# Interface mutations in a nanobody designed against a bacterial CBS domain-containing protein

The target was a bacterial CBS domain-containing protein: MKVKDVMLEEIPKLSRNDGLLKAVGLFSSFDLDIIPVVDEDNNYIGVVRKRDLIWPFLSFLEEDTERGISVVMDYPSIYLIDDVMEWDYPSVEGEKDIATAIGMMEAESLEAIPVVEEGRLIGILTNSIILNLFFPETPS

The starting nanobody, numbered sequentially along its chain, was: QVQLVESGGGLVQPRGSLRLSCAASGFTSSILLVSWYRQAPGKEREMVSTILIENGRTNYSDSVKGRFTISRDNAKNTVYLHMNSLKPEDTAVYYCNAVTFSSDPWGQGTQVTVSS

Structure prediction before any mutation:
């Protein structure tokens, strides 16, 4: 069983020149902990982690006594994906066996890993996908 | 399927104003966010502004902050870019982009030219 046989293929992706609000919107809409970053040719170059976006937001939050917490923000130092992305995040080739990919994710404590083919992004493998392989909801 | 069509580009004098429109058709209820990008000759495409459809939150690049405003009209399935205080460096092809659960379609682009 190859990684490419089970991976999630239709995933959101980001570019270095995207704004952080786009990443926030994608994380709120997709059930993913990371979003891959690609160049103009779809080469995989890194990720943005959901948790890495939370810390910068806390610096810019303001409590509004009428509406609770509100965002009164200027991101002068953190406003592009390029400023927050992780360049050295592991990836796995789509031709690898699932067991190899699980071993990589465990060794690096990853809940998801980008899947590549000759350096180009082709999907993502997540812990949720792996669990569904072993514990399918509908065995038929 | 979602299709996007930009309009409203043209030739304008410095300090002038334009309003760009990004009209969406097809499965528009699937749209999660809309962004404007621009690309000047010989340069990489760059983000200009983003709007999240669910909650109306907006973001701007530093180069346009305070001059441009993104807004939407949900009844018309249209996102606008209101461009004020235009400068020659704003000259570019402006593209709208949407992200849906299954795709991220682009419009064809509209040319904005600010005379120097």

All structures and binding effects were predicted from computer models of the interface, not measured.

## 1. Thr58Ser

Thr58, in the binder's CDR2, only grazed target Leu21. Its replacement by serine was predicted to weaken binding, and the starting design remained the current lead. The variant could not be placed reliably on the target, and so marginal a contact did not explain why losing a methyl group mattered.

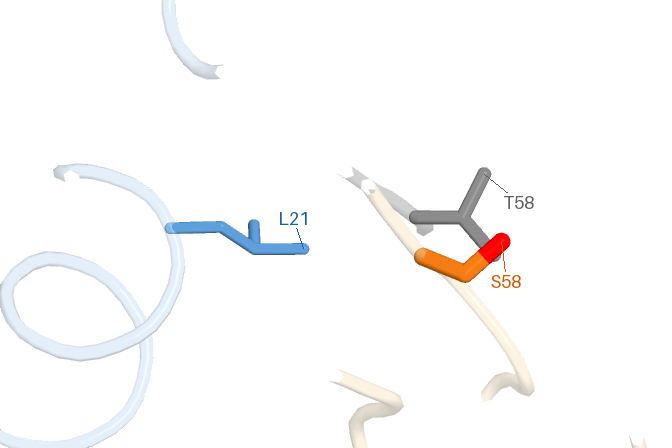
Thr58Ser beside target Leu21, with the old side chain in gray, the new one in orange and target residues in blue. These views use one predicted model apiece and draw its polar contacts as dashes; the discussion ignores those that don't recur across predictions.

## 2. Leu32His+Leu52Asn+Phe101Tyr

Binder Leu32 (CDR1) and Phe101 (CDR3) both rested against target Ser29 and Phe30, while Leu52 (CDR2) covered target Leu21 and Gly25. Predicted binding was greatly reduced, and no dependable pose emerged. Each mutation brought a polar group to a largely nonpolar surface, which probably made burial more costly, although their effects could not be separated.

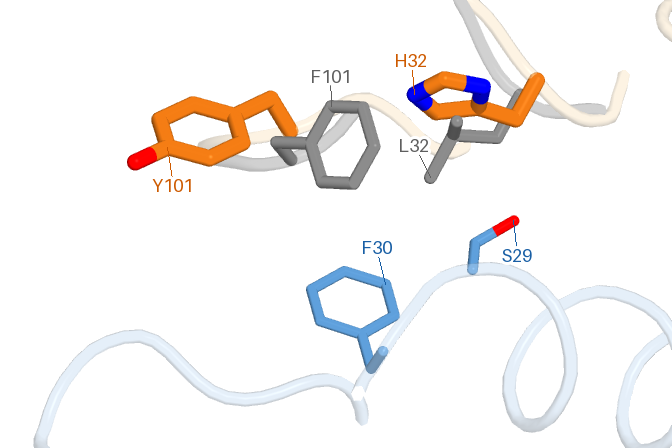
Leu32His and Phe101Tyr, overlaid on the earlier design's pose, with target Ser29 and Phe30.

## 3. Thr58Tyr+Thr100Glu+Ser102Tyr

Binder Thr58 and the CDR3 residues Thr100 and Ser102 made only glancing contact with target Leu21, Phe30 and Glu10, respectively. The combination was predicted to be damaging, and its binding mode was uncertain. The larger side chains may have crowded the edge of the interface.

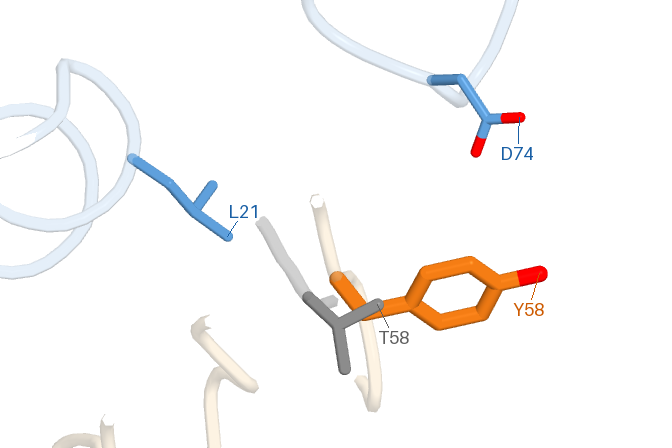
Thr58Tyr with target Leu21 and Asp74.

## 4. Leu32Ile+Leu33Tyr+Ser102Asn

In CDR1, Leu32 lay against target Ser29 and Phe30, and Leu33 against target Lys22 and Gly25; in CDR3, Ser102 brushed target Glu10. The modelled interaction became much weaker, with no well-defined complex. Tyrosine may have been too bulky to sit against the target helix, but any of the mutations could have been responsible.

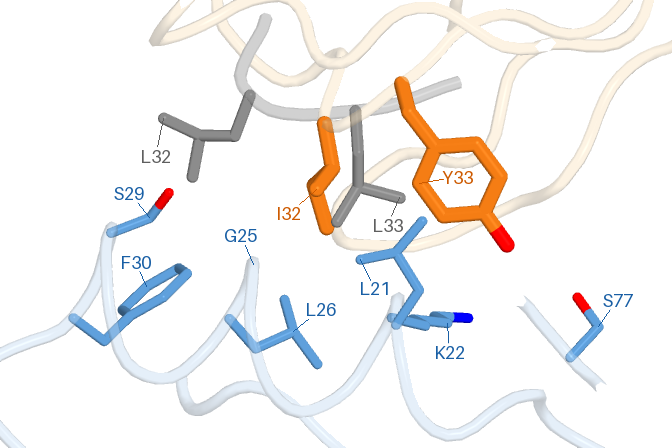
Leu32Ile and Leu33Tyr with target residues including Lys22, Gly25, Ser29 and Phe30.

## 5. Ser102Asn

This variant changed only binder Ser102, with its faint contact to target Glu10. It was predicted to bind far more weakly and had no reliable pose. The contacts offered no explanation for so large an effect. Because Ser102Asn sufficed for a large loss, the previous result could not be pinned on the CDR1 mutations.

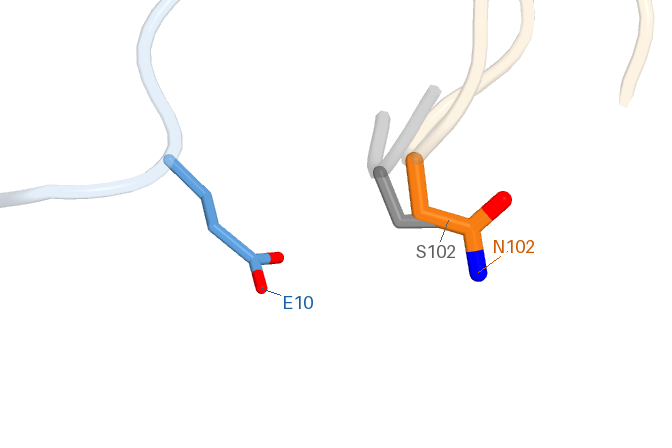
Ser102Asn with target Glu10.

## 6. Arg57Met+Asn59Asp+Phe101Met

The CDR2 residues Arg57 and Asn59 both leaned on target Leu21, and binder Phe101 met target Ser29 and Phe30. The variant was predicted to bind far more tightly and became the current lead.

Met57 and Asp59 kept the contact with Leu21 and also reached target Met73 and Pro76, respectively. Met101 retained Phe30 but lost Ser29. Flexible, uncharged methionine plausibly suited the hydrophobic surface around Leu21 better than arginine did, although the gain could not be assigned to any one mutation.

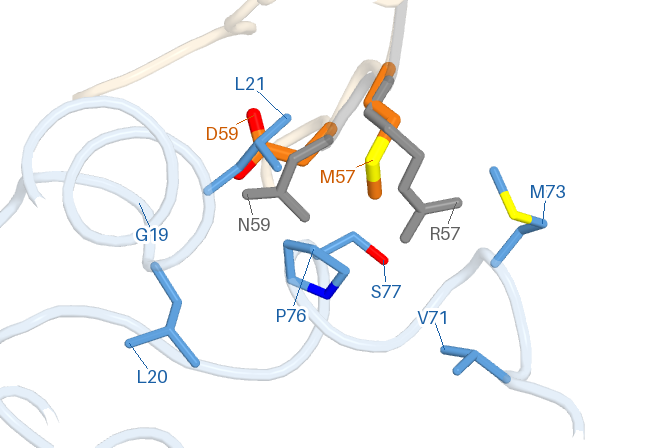
Asn59Asp and Arg57Met with target residues including Leu21, Met73 and Pro76.

## 7. Asp59Thr

The binder's new Asp59 sat against target Leu21 and Pro76. Threonine here was predicted to weaken binding severely, so aspartate was retained. Thr59 still touched Leu21 but exchanged Pro76 for target Ser77, hydrogen bonding to its backbone. That bond apparently did not compensate for the lost shape or charge of aspartate.

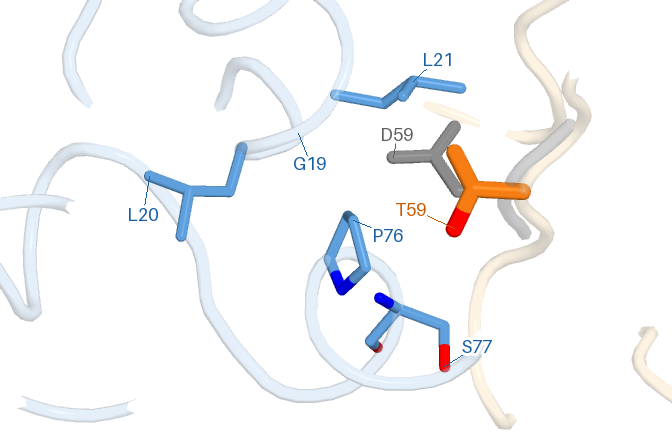
Asp59Thr with target residues including Leu21, Pro76 and Ser77.

## 8. Asn97Gly

Asn97, at the base of CDR3, lay just within reach of target Lys22. With glycine in its place, predicted binding was essentially unchanged, and the mutation was not carried forward. Gly97 made no persistent target contact, and binder Leu33 lost its packing against target Gly25 and Leu26. The asparagine side chain seemed to contribute little in this background.

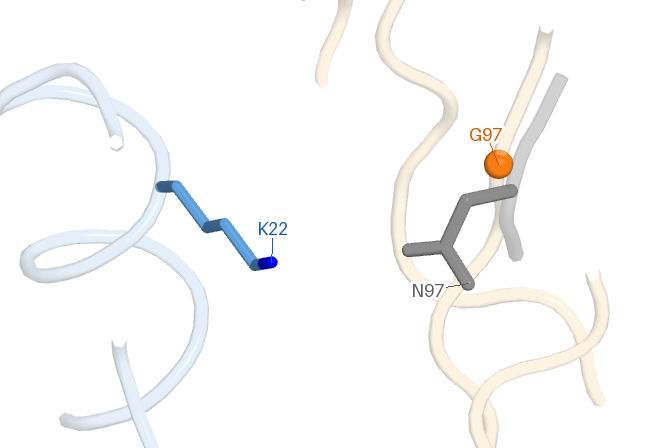
Asn97Gly with target Lys22.

## 9. Leu32Ile+Thr50His+Asn97Asp

Binder Leu32 contacted target Ser29 and Phe30, whereas Thr50 (CDR2) only skimmed target Leu21 and Lys22, and Asn97 skimmed the same lysine. Together the mutations were predicted to be highly damaging.

Ile32 preserved the leucine's contacts, and Asp97 formed a salt bridge with Lys22. His50 packed against target Gly19, Leu21 and Lys22 and hydrogen bonded to the Gly19 backbone. Elsewhere, binder Met101 gained target Ser29, while binder Leu33 lost target Gly25 and Leu26. That loss had been tolerated with Asn97Gly, so the contacts did not readily explain the outcome. Burying the new polar groups may have cost more than their bonds returned.

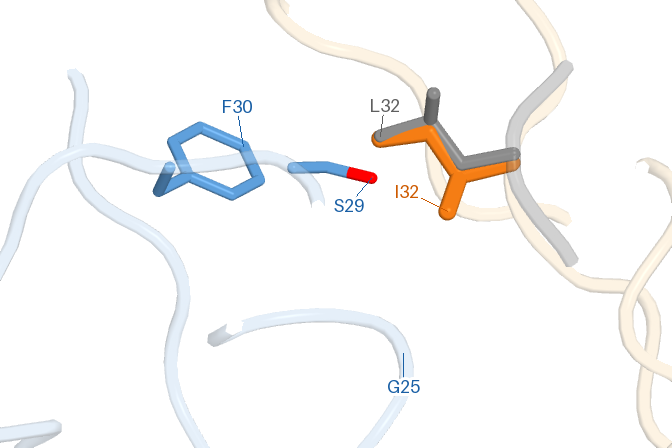
Leu32Ile with target Gly25, Ser29 and Phe30.

## 10. Asp104Gln

Asp104, in CDR3, had no lasting contact with the target. Glutamine at this position was predicted to strengthen binding, and the variant became the current lead. Gln104 hydrogen bonded to the backbone of target Lys13, although binder Leu33 lost contact with target Leu26. Glutamine is longer than aspartate and can donate hydrogen bonds, which probably let it engage this loop. Removing a negative charge may also have helped against an acidic target.

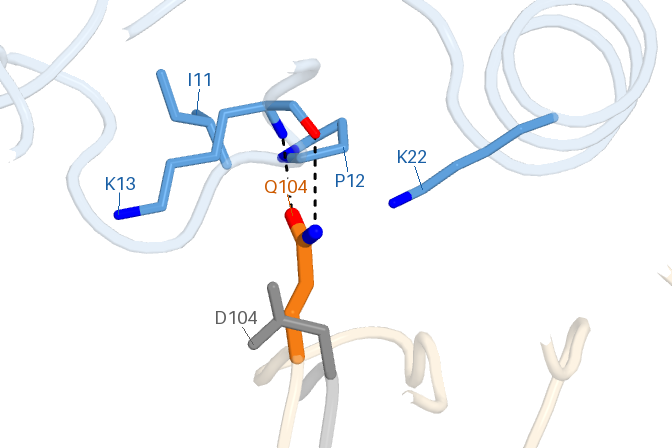
Asp104Gln with target Ile11, Pro12, Lys13 and Lys22.

## 11. Leu33Arg

Binder Leu33 nestled against target Lys22 and Gly25. With arginine there, predicted binding was sharply reduced, and no convincing complex was obtained. A long, positively charged side chain was probably ill suited to a close-packed site beside a lysine.

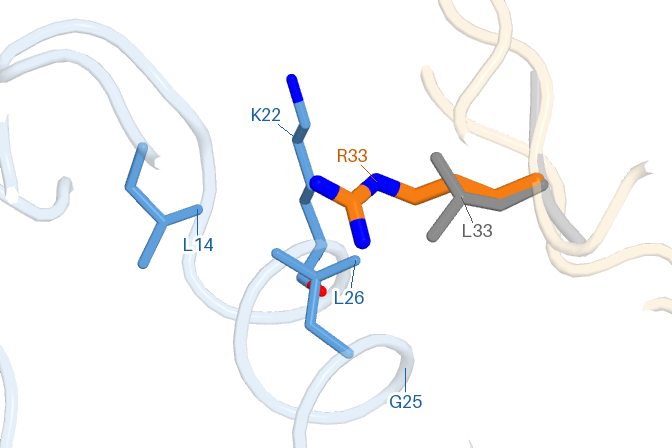
Leu33Arg, superimposed on the earlier design's pose, with target Leu14, Lys22, Gly25 and Leu26.

## 12. Leu32His+Thr50Lys+Thr58Ile

Binder Leu32 abutted target Ser29 and Phe30. Both CDR2 threonines lightly touched target Leu21, and Thr50 also approached target Lys22. The modelled interaction became far weaker, and the binder's placement was unresolved. Histidine may have impaired packing on Phe30, or Lys50 may have been repelled by Lys22, but neither effect was isolated.

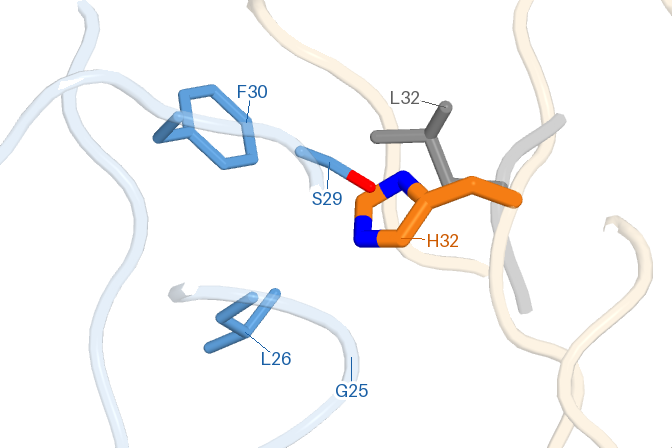
Leu32His, overlaid on the earlier design's pose, with target Gly25, Leu26, Ser29 and Phe30.

## 13. Leu32Phe+Glu54Arg+Gln104Asp

Binder Leu32 bore on target Ser29 and Phe30, Glu54 (CDR2) had no stable partner, and Gln104 bonded to the backbone of target Lys13. The variant was predicted to bind much more weakly and lacked a trustworthy pose. Restoring Asp104 undid an earlier predicted gain and likely explained part of the loss; the contributions of the other mutations remained unknown.

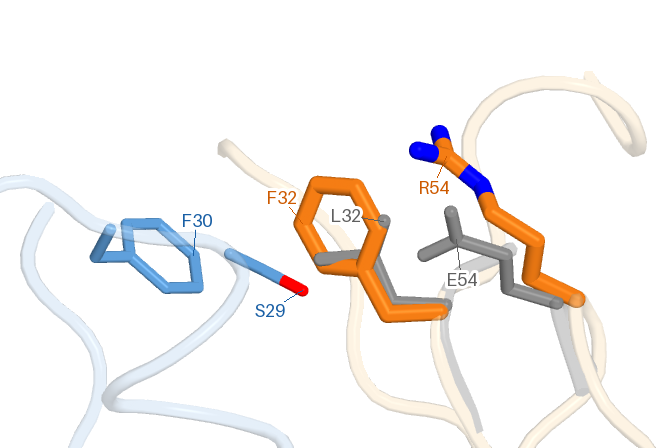
Leu32Phe and Glu54Arg, placed on the earlier design's pose, with target Ser29 and Phe30.

## 14. Met57Arg+Val99Ile+Ser102Tyr

Binder Met57 lay on target Leu21 and Val99 (CDR3) on target Leu26, while Ser102 grazed target Glu10. These mutations were predicted to weaken binding greatly, leaving no clear binding mode. Returning a charge to the Leu21 surface and adding bulk to CDR3 were both plausible causes.

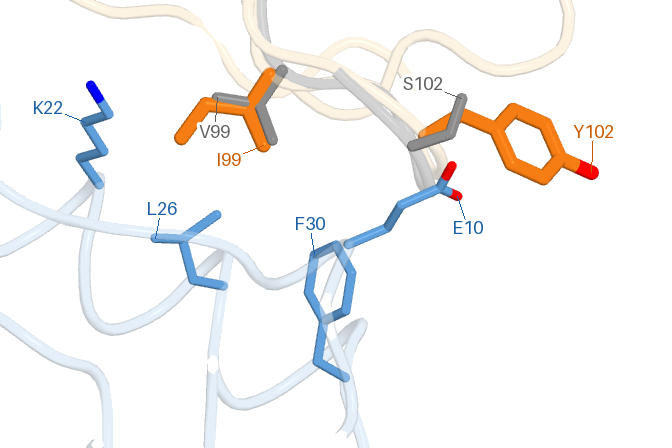
Val99Ile and Ser102Tyr, superimposed on the earlier design's pose, with target Glu10, Lys22, Leu26 and Phe30.

## 15. Leu52Gly+Thr58Val+Asn97Asp

Binder Leu52 covered target Leu21 and Gly25, while Thr58 and Asn97 made marginal contact with target Leu21 and Lys22, respectively. Predicted binding was heavily reduced, and the complex could not be modelled with confidence. Removing the leucine side chain may have left a gap over the helix and loosened CDR2, although the accompanying mutations could also have contributed.

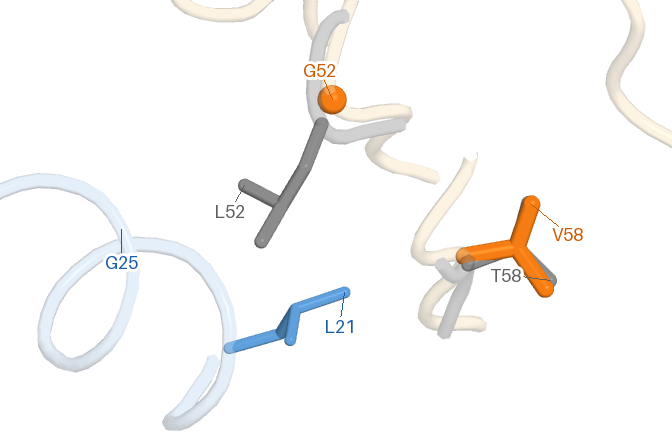
Leu52Gly and Thr58Val, overlaid on the earlier design's pose, with target Leu21 and Gly25.

## 16. Leu32Ala+Leu33Phe+Ser102Gln

The CDR1 leucines together spanned target Lys22, Gly25, Ser29 and Phe30, and binder Ser102 brushed target Glu10. The combination was predicted to be severely damaging and gave no reliable pose. Shrinking one leucine and enlarging its neighbor may have spoiled the fit despite keeping both nonpolar. However, position 102 had already been sensitive to mutation on its own.

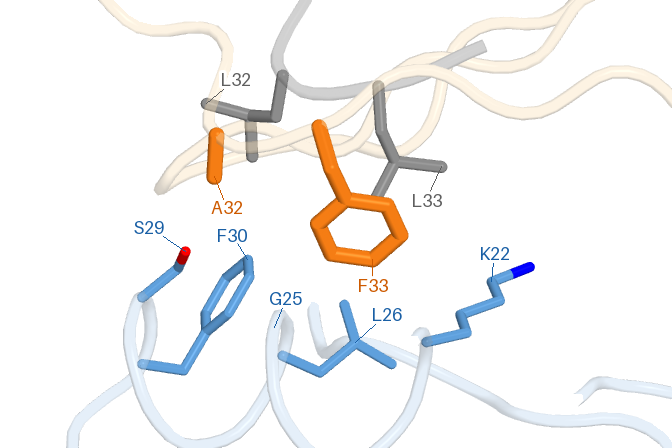
Leu33Phe and Leu32Ala with target Lys22, Gly25, Leu26, Ser29 and Phe30.

## 17. Val99Ala

Binder Val99 packed against target Leu26. Shortening it to alanine was predicted to be advantageous, and the variant became the current lead. Ala99 hardly reached Leu26, but binder Leu33 regained its contact with that residue. The smaller side chain may have allowed CDR1 to settle more closely onto the helix.

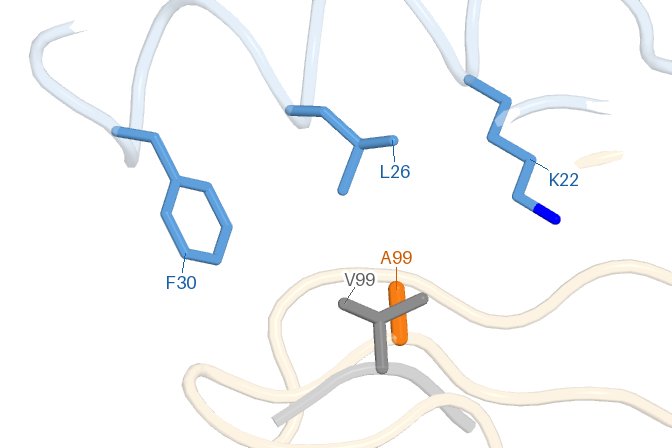
Val99Ala with target Lys22, Leu26 and Phe30.

## The final design

The best design overall carried Arg57Met+Asn59Asp+Val99Ala+Phe101Met+Asp104Gln. It was predicted to bind far more tightly than the starting nanobody, and its interface was modelled with confidence.

Its sequence was: QVQLVESGGGLVQPRGSLRLSCAASGFTSSILLVSWYRQAPGKEREMVSTILIENGMTDYSDSVKGRFTISRDNAKNTVYLHMNSLKPEDTAVYYCNAATMSSQPWGQGTQVTVSS

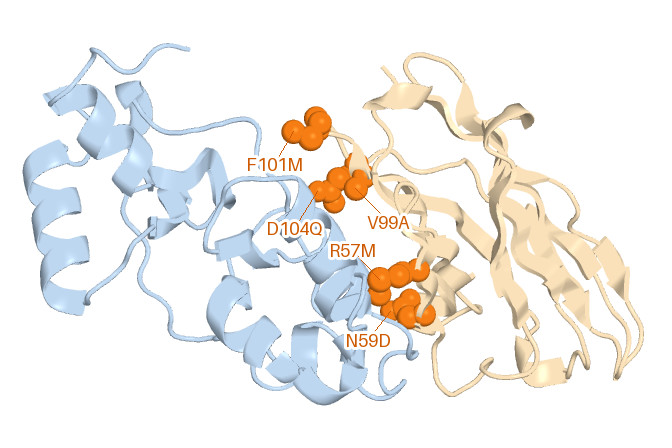
The final complex, with the target in pale blue, the binder in pale orange and side chains that differ from the start as orange spheres.

## What the predictions favored

The predictions favored medium-sized, nonpolar side chains along the target surface from Leu21 to Phe30. Binder Leu52 and Met57 covered Leu21, with Leu52 also meeting Gly25. Binder Leu33 lay over Lys22, Gly25 and Leu26, and binder Leu32 and Met101 met Phe30. Alanine was preferred to valine at binder position 99, and aspartate strongly to threonine at position 59. The large predicted gain from Met57, Asp59 and Met101 was established only for the set.

Hydrogen bonds surrounded this core, linking binder Tyr37 to target Asp18, Arg45 to target Asn17 through the backbone, Asp62 to target Ser77, Asn97 to target Lys22, and Gln104 to the backbone of target Lys13. Of these, only the long, neutral Gln104 had an isolated predicted benefit; Asn97 appeared dispensable when tested, and the framework positions were never varied.

The clearest binder mutations to avoid were Leu33Arg, Asp59Thr, Ser102Asn and, less severely, Thr58Ser, each predicted to be damaging alone. Every variant that replaced Leu32 or Leu52 also fared much worse, although always alongside other mutations. The models thus favored keeping the CDR1 and CDR2 leucines, Thr58 and Ser102, and an added hydrogen bond or salt bridge did not by itself ensure tighter predicted binding.